# Designing a minibinder against Parabacteroides structural protein P5

The target is structural protein P5 from Parabacteroides: MAKQPRGIRNNNPGNIRNSERNDWNGEVSKADKKDQAFEEFKTMADGVRAMMLLLQKYQRSYNLHTVKELVERWAPRNENNTAAYVRTVCKEMQMPECCGLDLTDKGTMCALVDAMCYVENGVHIDMADIEAGWEKM

Starting binder: QSEEDEYRFFAFVQYLLRYVDDVPALLEALRAAAEMGTYEERLAFLRERFPEDYEAFLREQAQ

Predicted starting complex, target first:
Amino acid sequence: MAKQPRGIRNNNPGNIRNSERNDWNGEVSKADKKDQAFEEFKTMADGVRAMMLLLQKYQRSYNLHTVKELVERWAPRNENNTAAYVRTVCKEMQMPECCGLDLTDKGTMCALVDAMCYVENGVHIDMADIEAGWEKM
Amino acid sequence: QSEEDEYRFFAFVQYLLRYVDDVPALLEALRAAAEMGTYEERLAFLRERFPEDYEAFLREQAQ
């Protein structure tokens, strides 16, 4: 059988790392987790919600507003090709990388998450799951 | 360093992040590669560490 991308199999489409400092609603219990480095969620909607909450935190707490700024925080250069990531997200969203985003707007957040999940997983997440993640916030 | 080299490196890094089971080894290798100069050098370093994954990556790219 073809191997699933990690983010899909973990219901963690943003590939959020495990951290003892963060407890996410909807994450798999520590006893049931199989991935030591990345989070695992019970449903895709739970993983999307976590991603959206973290992106809103970046905007609210770190004053990060553009695709370039948000992605540079999400996917730092020490473990990624961040410039290529930014360009791909901008292409998927049809936006300049310096355009400020309002992540309290559902359409904007869902589009950003859809594009970022495409980069992370090589496939788009079902928009129904993305919208369900939004509704669970 | 060319845009072609950059995208080739990017695509392989994303492939590794999606599929490599030994995550500690992967992250250590990515951090080491990030300290190198050109995307050609970084790609060669990762290819040497993950040769079977590189062959699988090439098969996926050929589709």
């Amino acid at each position: 059988m073809a191997k699933q991308p990690r983010g899909i199999r973990n219901n963690n489409p943003g590939n959020i790392r495990n951290s003892e400092r963060n407890d996410w609603n909807g994450e798999v219990s520590k006893a049931d987790k199989k991935d030591q480095a990345f989070e695992e969620f019970k449903t895709m909607a739970d993983g999307v919600r976590a991603m959206m909450l973290l992106l809103q935190k970046y905007q609210r707490s770190y004053n990060l507003h553009t695709v370039k700024e948000l992605v540079e925080r999400w996917a730092p250069r020490n473990e990624n090709n961040t410039a290529a990531y930014v360009r791909t997200v901008c292409k998927e969203m049809q936006m300049p990388e310096c355009c400020g985003l309002d992540l309290t707007d559902k359409g904007t957040m869902c589009a950003l998450v859809d594009a970022m999940c495409y980069v992370e997983n090589g496939v788009h997440i079902d928009m129904a799951d993305i919208e369900a993640g939004w509704e669970k916030m | 360093q060319s845009e072609e080299d950059e995208y080739r490196f990017f695509a392989f890094v994303q492939y590794l992040l999606r599929y490599v089971d030994d995550v500690p080894a992967l992250l250590e290798a990515l951090r080491a590669a990030a300290e190198m100069g050109t995307y050609e050098e970084r790609l060669a370093f990762l290819r040497e560490r993950f040769p079977e994954d590189y062959e699988a990556f090439l098969r996926e790219q050929a589709q």

Every structure and effect on binding below is a plausible estimate from a structure prediction model, and none has been measured.

## The binder's first two helices

The first variant changes Q to M at position 14 and V to M at position 23, and the modelled interface improves greatly. In helix 1, M14 trades a hydrogen bond to the backbone of target V119 for packing against V119 and E120. In helix 2, M23 keeps valine's contacts with target A37 and F38 and also reaches R6. Long, flexible side chains may fill these spaces better, though their contributions cannot be separated. This becomes the current lead.

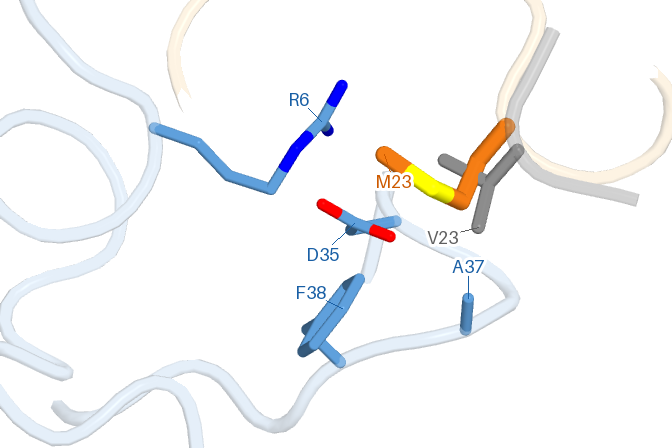
V to M at position 23, with the old side chain gray, the new one orange, and target R6, D35, A37 and F38 blue. Throughout, dashed lines are the polar contacts of just the one model drawn; the text follows the consensus of the predictions, so the two can differ.

Changing L to Y at position 17 and R to N at position 18 is expected to hurt. Y17 adds contact with target F38, but N18 loses arginine's contact with target N121 and its hydrogen bond to the V119 backbone. Binder M14 also leaves V119. Asparagine may be too short here, and neither change is kept.

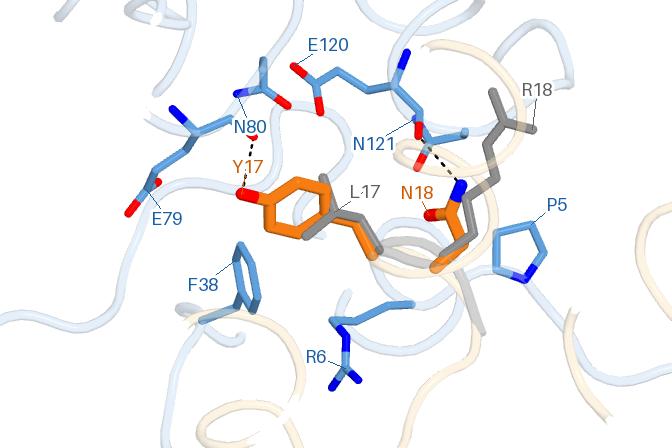
L to Y at position 17 and R to N at position 18, near target P5, R6, F38, E120 and N121.

With F to L at position 10 and R to N at position 18, the design ranks far worse. In the current lead, F10 lies against target A84, Y85 and V119, while R18 bonds to the target backbone at V119 and E120. The variant cannot be placed reliably, so its contacts offer no explanation.

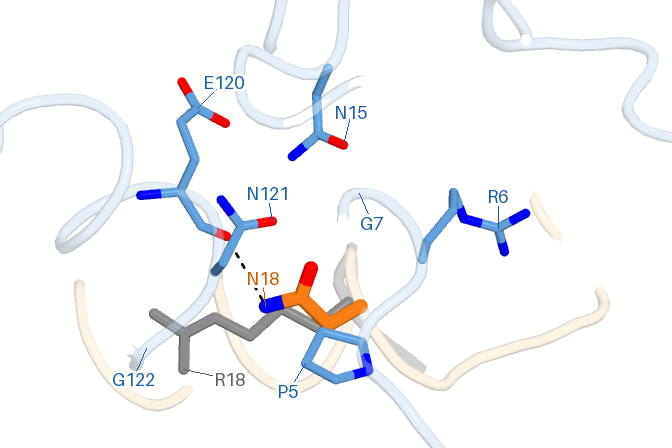
R to N at position 18, with target P5, R6, E120 and N121.

Pairing L to Y at position 17 with L to D at position 27 is predicted to strengthen binding. Y17 retains the backbone hydrogen bond to target R6 and rests against R77. In helix 2, L27 only grazes target R17, whereas D27 forms a salt bridge with it, plausibly a better match for that positive charge. Y17 is evidently compatible with a gain, which casts suspicion on N18 in their earlier pairing. Both changes join M14 and M23 in the current lead.

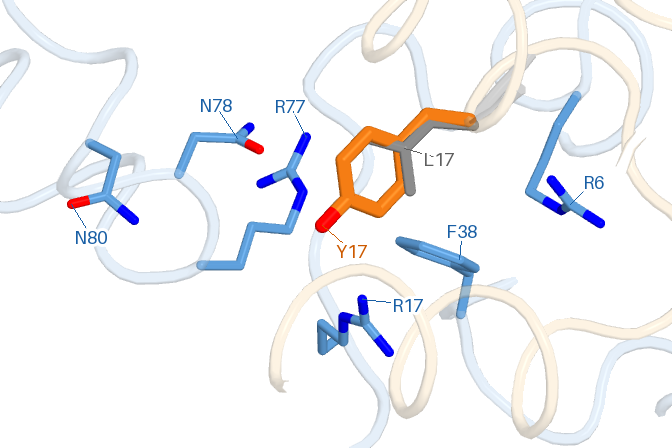
L to Y at position 17, among target R6, R17, F38 and R77.

## The loop between the helices

A variant with V to D at position 20 and D to Q at position 21 is computed to be unfavorable. Position 20 loses its backbone hydrogen bond to target R6, and Q21 gives up aspartate's faint contacts with target K3 and R6. Binder M23 also parts from R6. Since the lost bond uses the backbone, the loop may have shifted. The current lead stays.

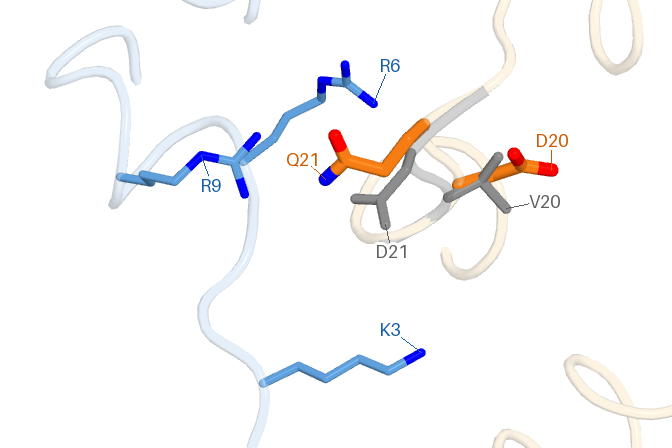
V to D at position 20 and D to Q at position 21, beside target K3, R6 and R9.

## Helix 1 and the flanking contacts of helices 2 and 3

The modelled interface deteriorates sharply with E to Y at position 6 and Y to V at position 19. Y6 touches target A83 and A84 and bonds to the A84 backbone, but forfeits the salt bridge to R87. At the helix's other end, V19 still touches target K3 but loses the backbone hydrogen bond to it, along with packing against Q4 and P5. Either loss could outweigh the gains.

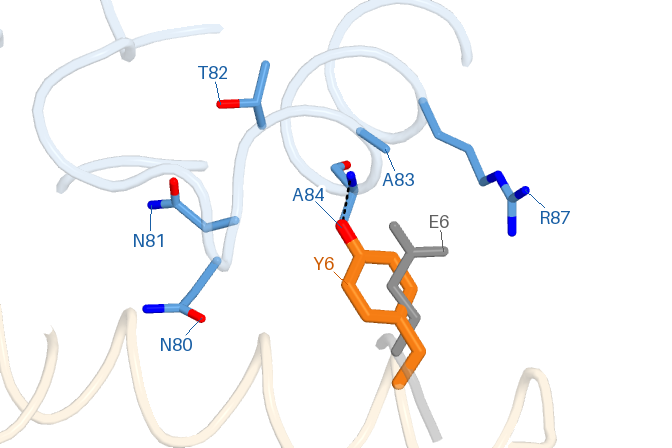
E to Y at position 6, with target A83, A84 and R87.

Changing F to E at position 10 and A to R at position 34 is expected to hurt substantially. F10 contacts target N81, A84, Y85 and V119, but E10 keeps only N81, and binder E6 and F9 lose packing too. A carboxylate probably suits this largely nonpolar patch poorly. In helix 2, R34 gains a hydrogen bond to the backbone of target N78 without rescuing the variant.

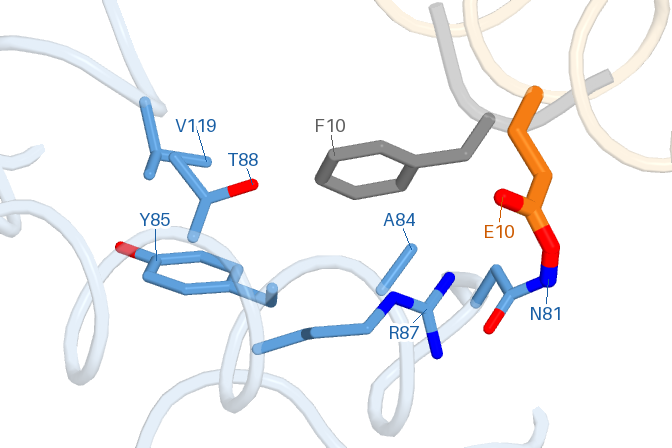
F to E at position 10, facing target N81, A84, Y85 and V119.

The combination of Y to V at position 19 and R to Y at position 42 ranks far worse. V19 again loses target Q4, P5 and the hydrogen bond to K3, suggesting that valine cannot span this stretch as a ring does. In helix 3, Y42 drops arginine's contact with target N80. A new contact between binder E60 and target A2 does not compensate.

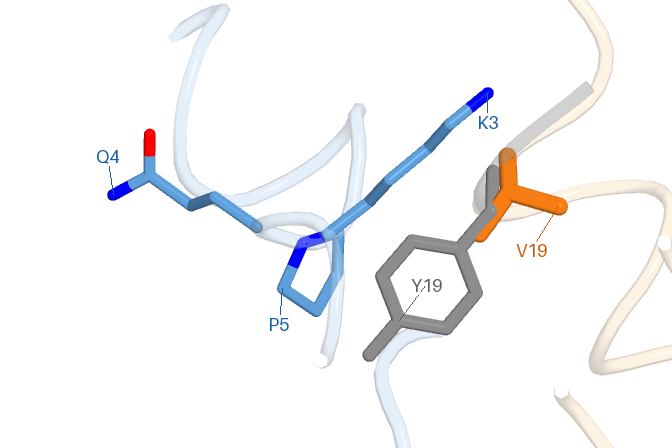
Y to V at position 19, alongside target K3, Q4 and P5.

Together, E to P at position 6 and M to G at position 14 are predicted to weaken binding greatly. Neither new residue maintains contact with the target, giving up A84 and the R87 salt bridge at one site and V119 and E120 at the other. Proline and glycine also tend to destabilize helices, which may add to the cost.

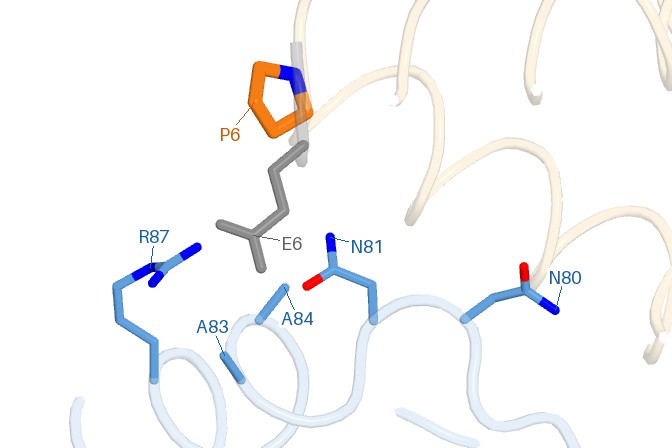
E to P at position 6, near target N81, A84 and R87.

Changing E to R at position 6 and A to I at position 34 is computed to be unfavorable. The binder's new arginine loses contact with target A84 and puts a positive charge near target R87, probably replacing attraction with repulsion. I34 lacks even alanine's marginal contact with target N80.

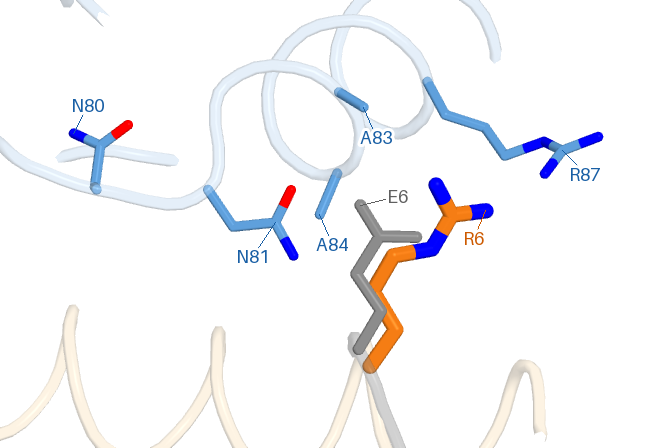
E to R at position 6, beside target A83, A84 and R87.

With Y to Q at position 7 and R to H at position 18, the modelled interface deteriorates markedly. Q7 sheds only light contacts with target A84 and T88. H18 preserves much of arginine's network but loses packing against target E120 and the hydrogen bond to the V119 backbone. Binder F10 also leaves target Y85 and M14 leaves V119, although binder R42 gains a hydrogen bond to N80. As with asparagine, shorter reach at position 18 may loosen the helix's fit.

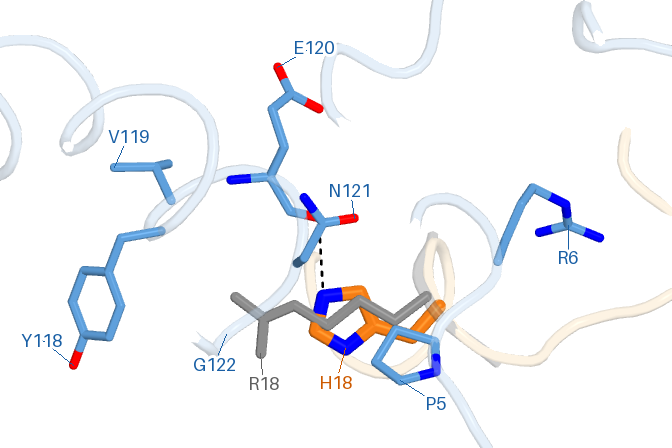
R to H at position 18, among target P5, R6, V119, E120 and N121.

A variant carrying F to I at position 10 and Y to F at position 17 ranks far worse. I10 holds target N81 and A84 but misses Y85 and V119. Nearby, binder E6 loses A84 and its R87 salt bridge, and F9 loses N81. F17 keeps the backbone bond to target R6 while moving from R77 to N15 and F38. The losses cluster around position 10, making isoleucine the likelier cause.

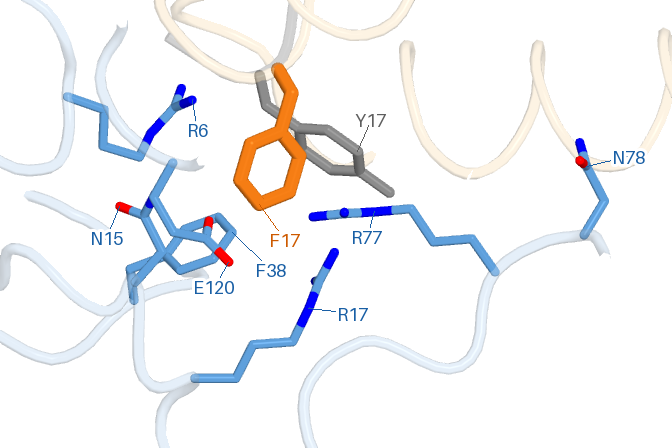
Y to F at position 17, with target R6, N15, F38 and R77.

Changing Y to I at position 7 and, in the loop, V to K at position 20 is expected to hurt. I7 loses tyrosine's glancing contacts with target A84 and T88, while K20 preserves the backbone hydrogen bond to target R6. These small differences do not clearly explain the result.

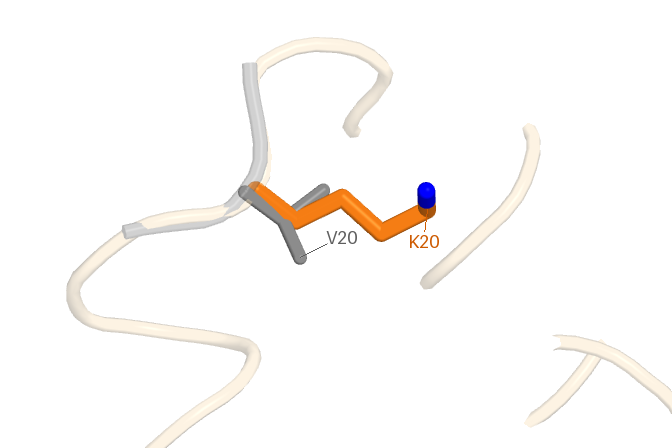
V to K at position 20, with no target residue close enough to be drawn.

The pair V to L at position 13 and R to E at position 18 is computed to be strongly unfavorable. V13 has no persistent target contact, and the variant yields no dependable binding geometry. One possibility is that glutamate, unable to donate hydrogen bonds as arginine does, cannot engage the backbone of target V119 and E120.

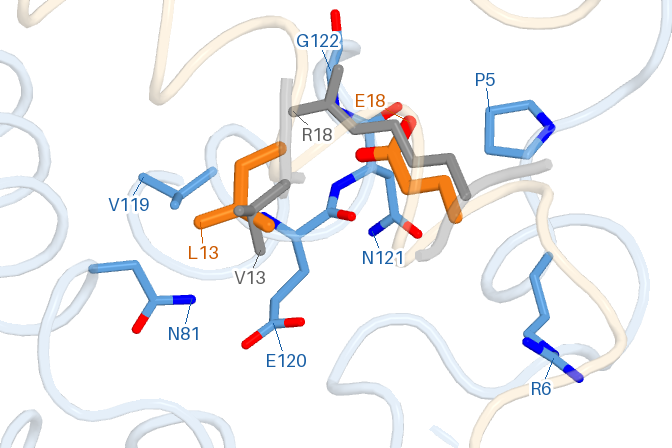
V to L at position 13 and R to E at position 18, near target P5, R6, N81, V119 and E120.

Binding is predicted to weaken with E to D at position 6 and F to I at position 9. D6 keeps the salt bridge to target R87 and adds hydrogen bonds to N81, but no longer lies against A84. I9 only brushes N81, where phenylalanine sits against it. The added polar contacts seem not to repay the lost packing.

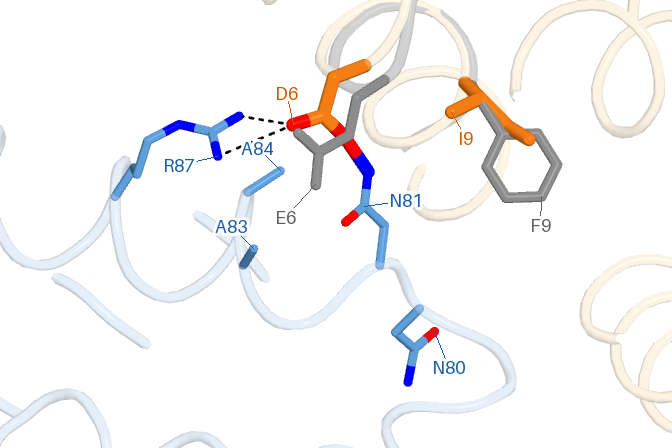
E to D at position 6 and F to I at position 9, beside target N81, A84 and R87.

Changing F to I at position 10 and R to Q at position 42 is expected to hurt considerably. I10 touches only target A84, and Q42 lets go of target N80. Binder E6 and F9 lose the same contacts as in the other I10 variant, suggesting that the phenyl ring seats this end of the helix. New contacts from binder V13 to target N81 and binder Y39 to target N80 are not enough.

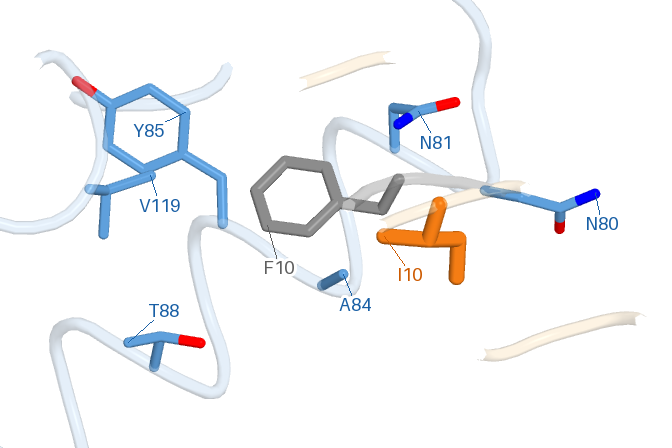
F to I at position 10, facing target N81, A84, Y85 and V119.

## The whole interface

The best design ranks far better than the start and has a confidently predicted interface. It carries M14, Y17, M23 and D27.

Final binder: QSEEDEYRFFAFVMYLYRYVDDMPALDEALRAAAEMGTYEERLAFLRERFPEDYEAFLREQAQ

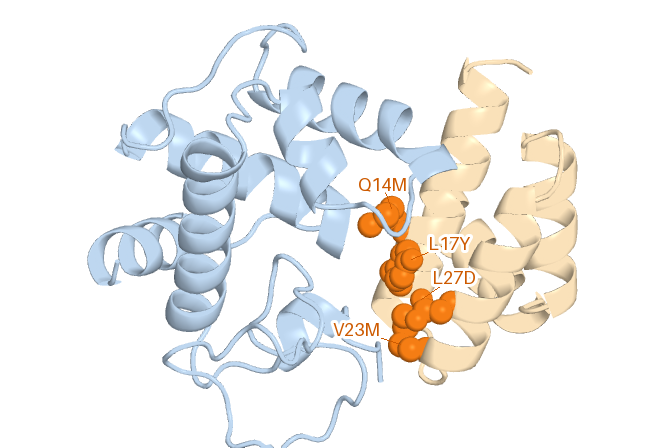
The final complex, with the target pale blue, the binder pale orange, and side chains that differ from the start as orange spheres.

The predictions favor a binder whose first helix carries most of the interface. Changes come in pairs, so each preference is an inference. Position 10 suits an aromatic ring against target A84, Y85 and V119. Position 18 suits arginine, which reaches the target backbone at V119 and E120, and position 19 suits tyrosine along target K3, Q4 and P5. Glutamate at position 6 both touches target A84 and pairs with R87, while binder F9 covers target N81.

Around this core, the predicted gains come with methionines at positions 14 and 23, against target V119 and E120 and target R6, A37 and F38 respectively, and with tyrosine at position 17 near target R77 plus aspartate at position 27 opposite target R17.

The predictions disfavor smaller or acidic replacements for binder F10 and R18, valine at position 19, positive charge facing target R87, proline or glycine within helix 1, and loop changes that release target R6. New contacts elsewhere do not appear to make up for disrupting the core.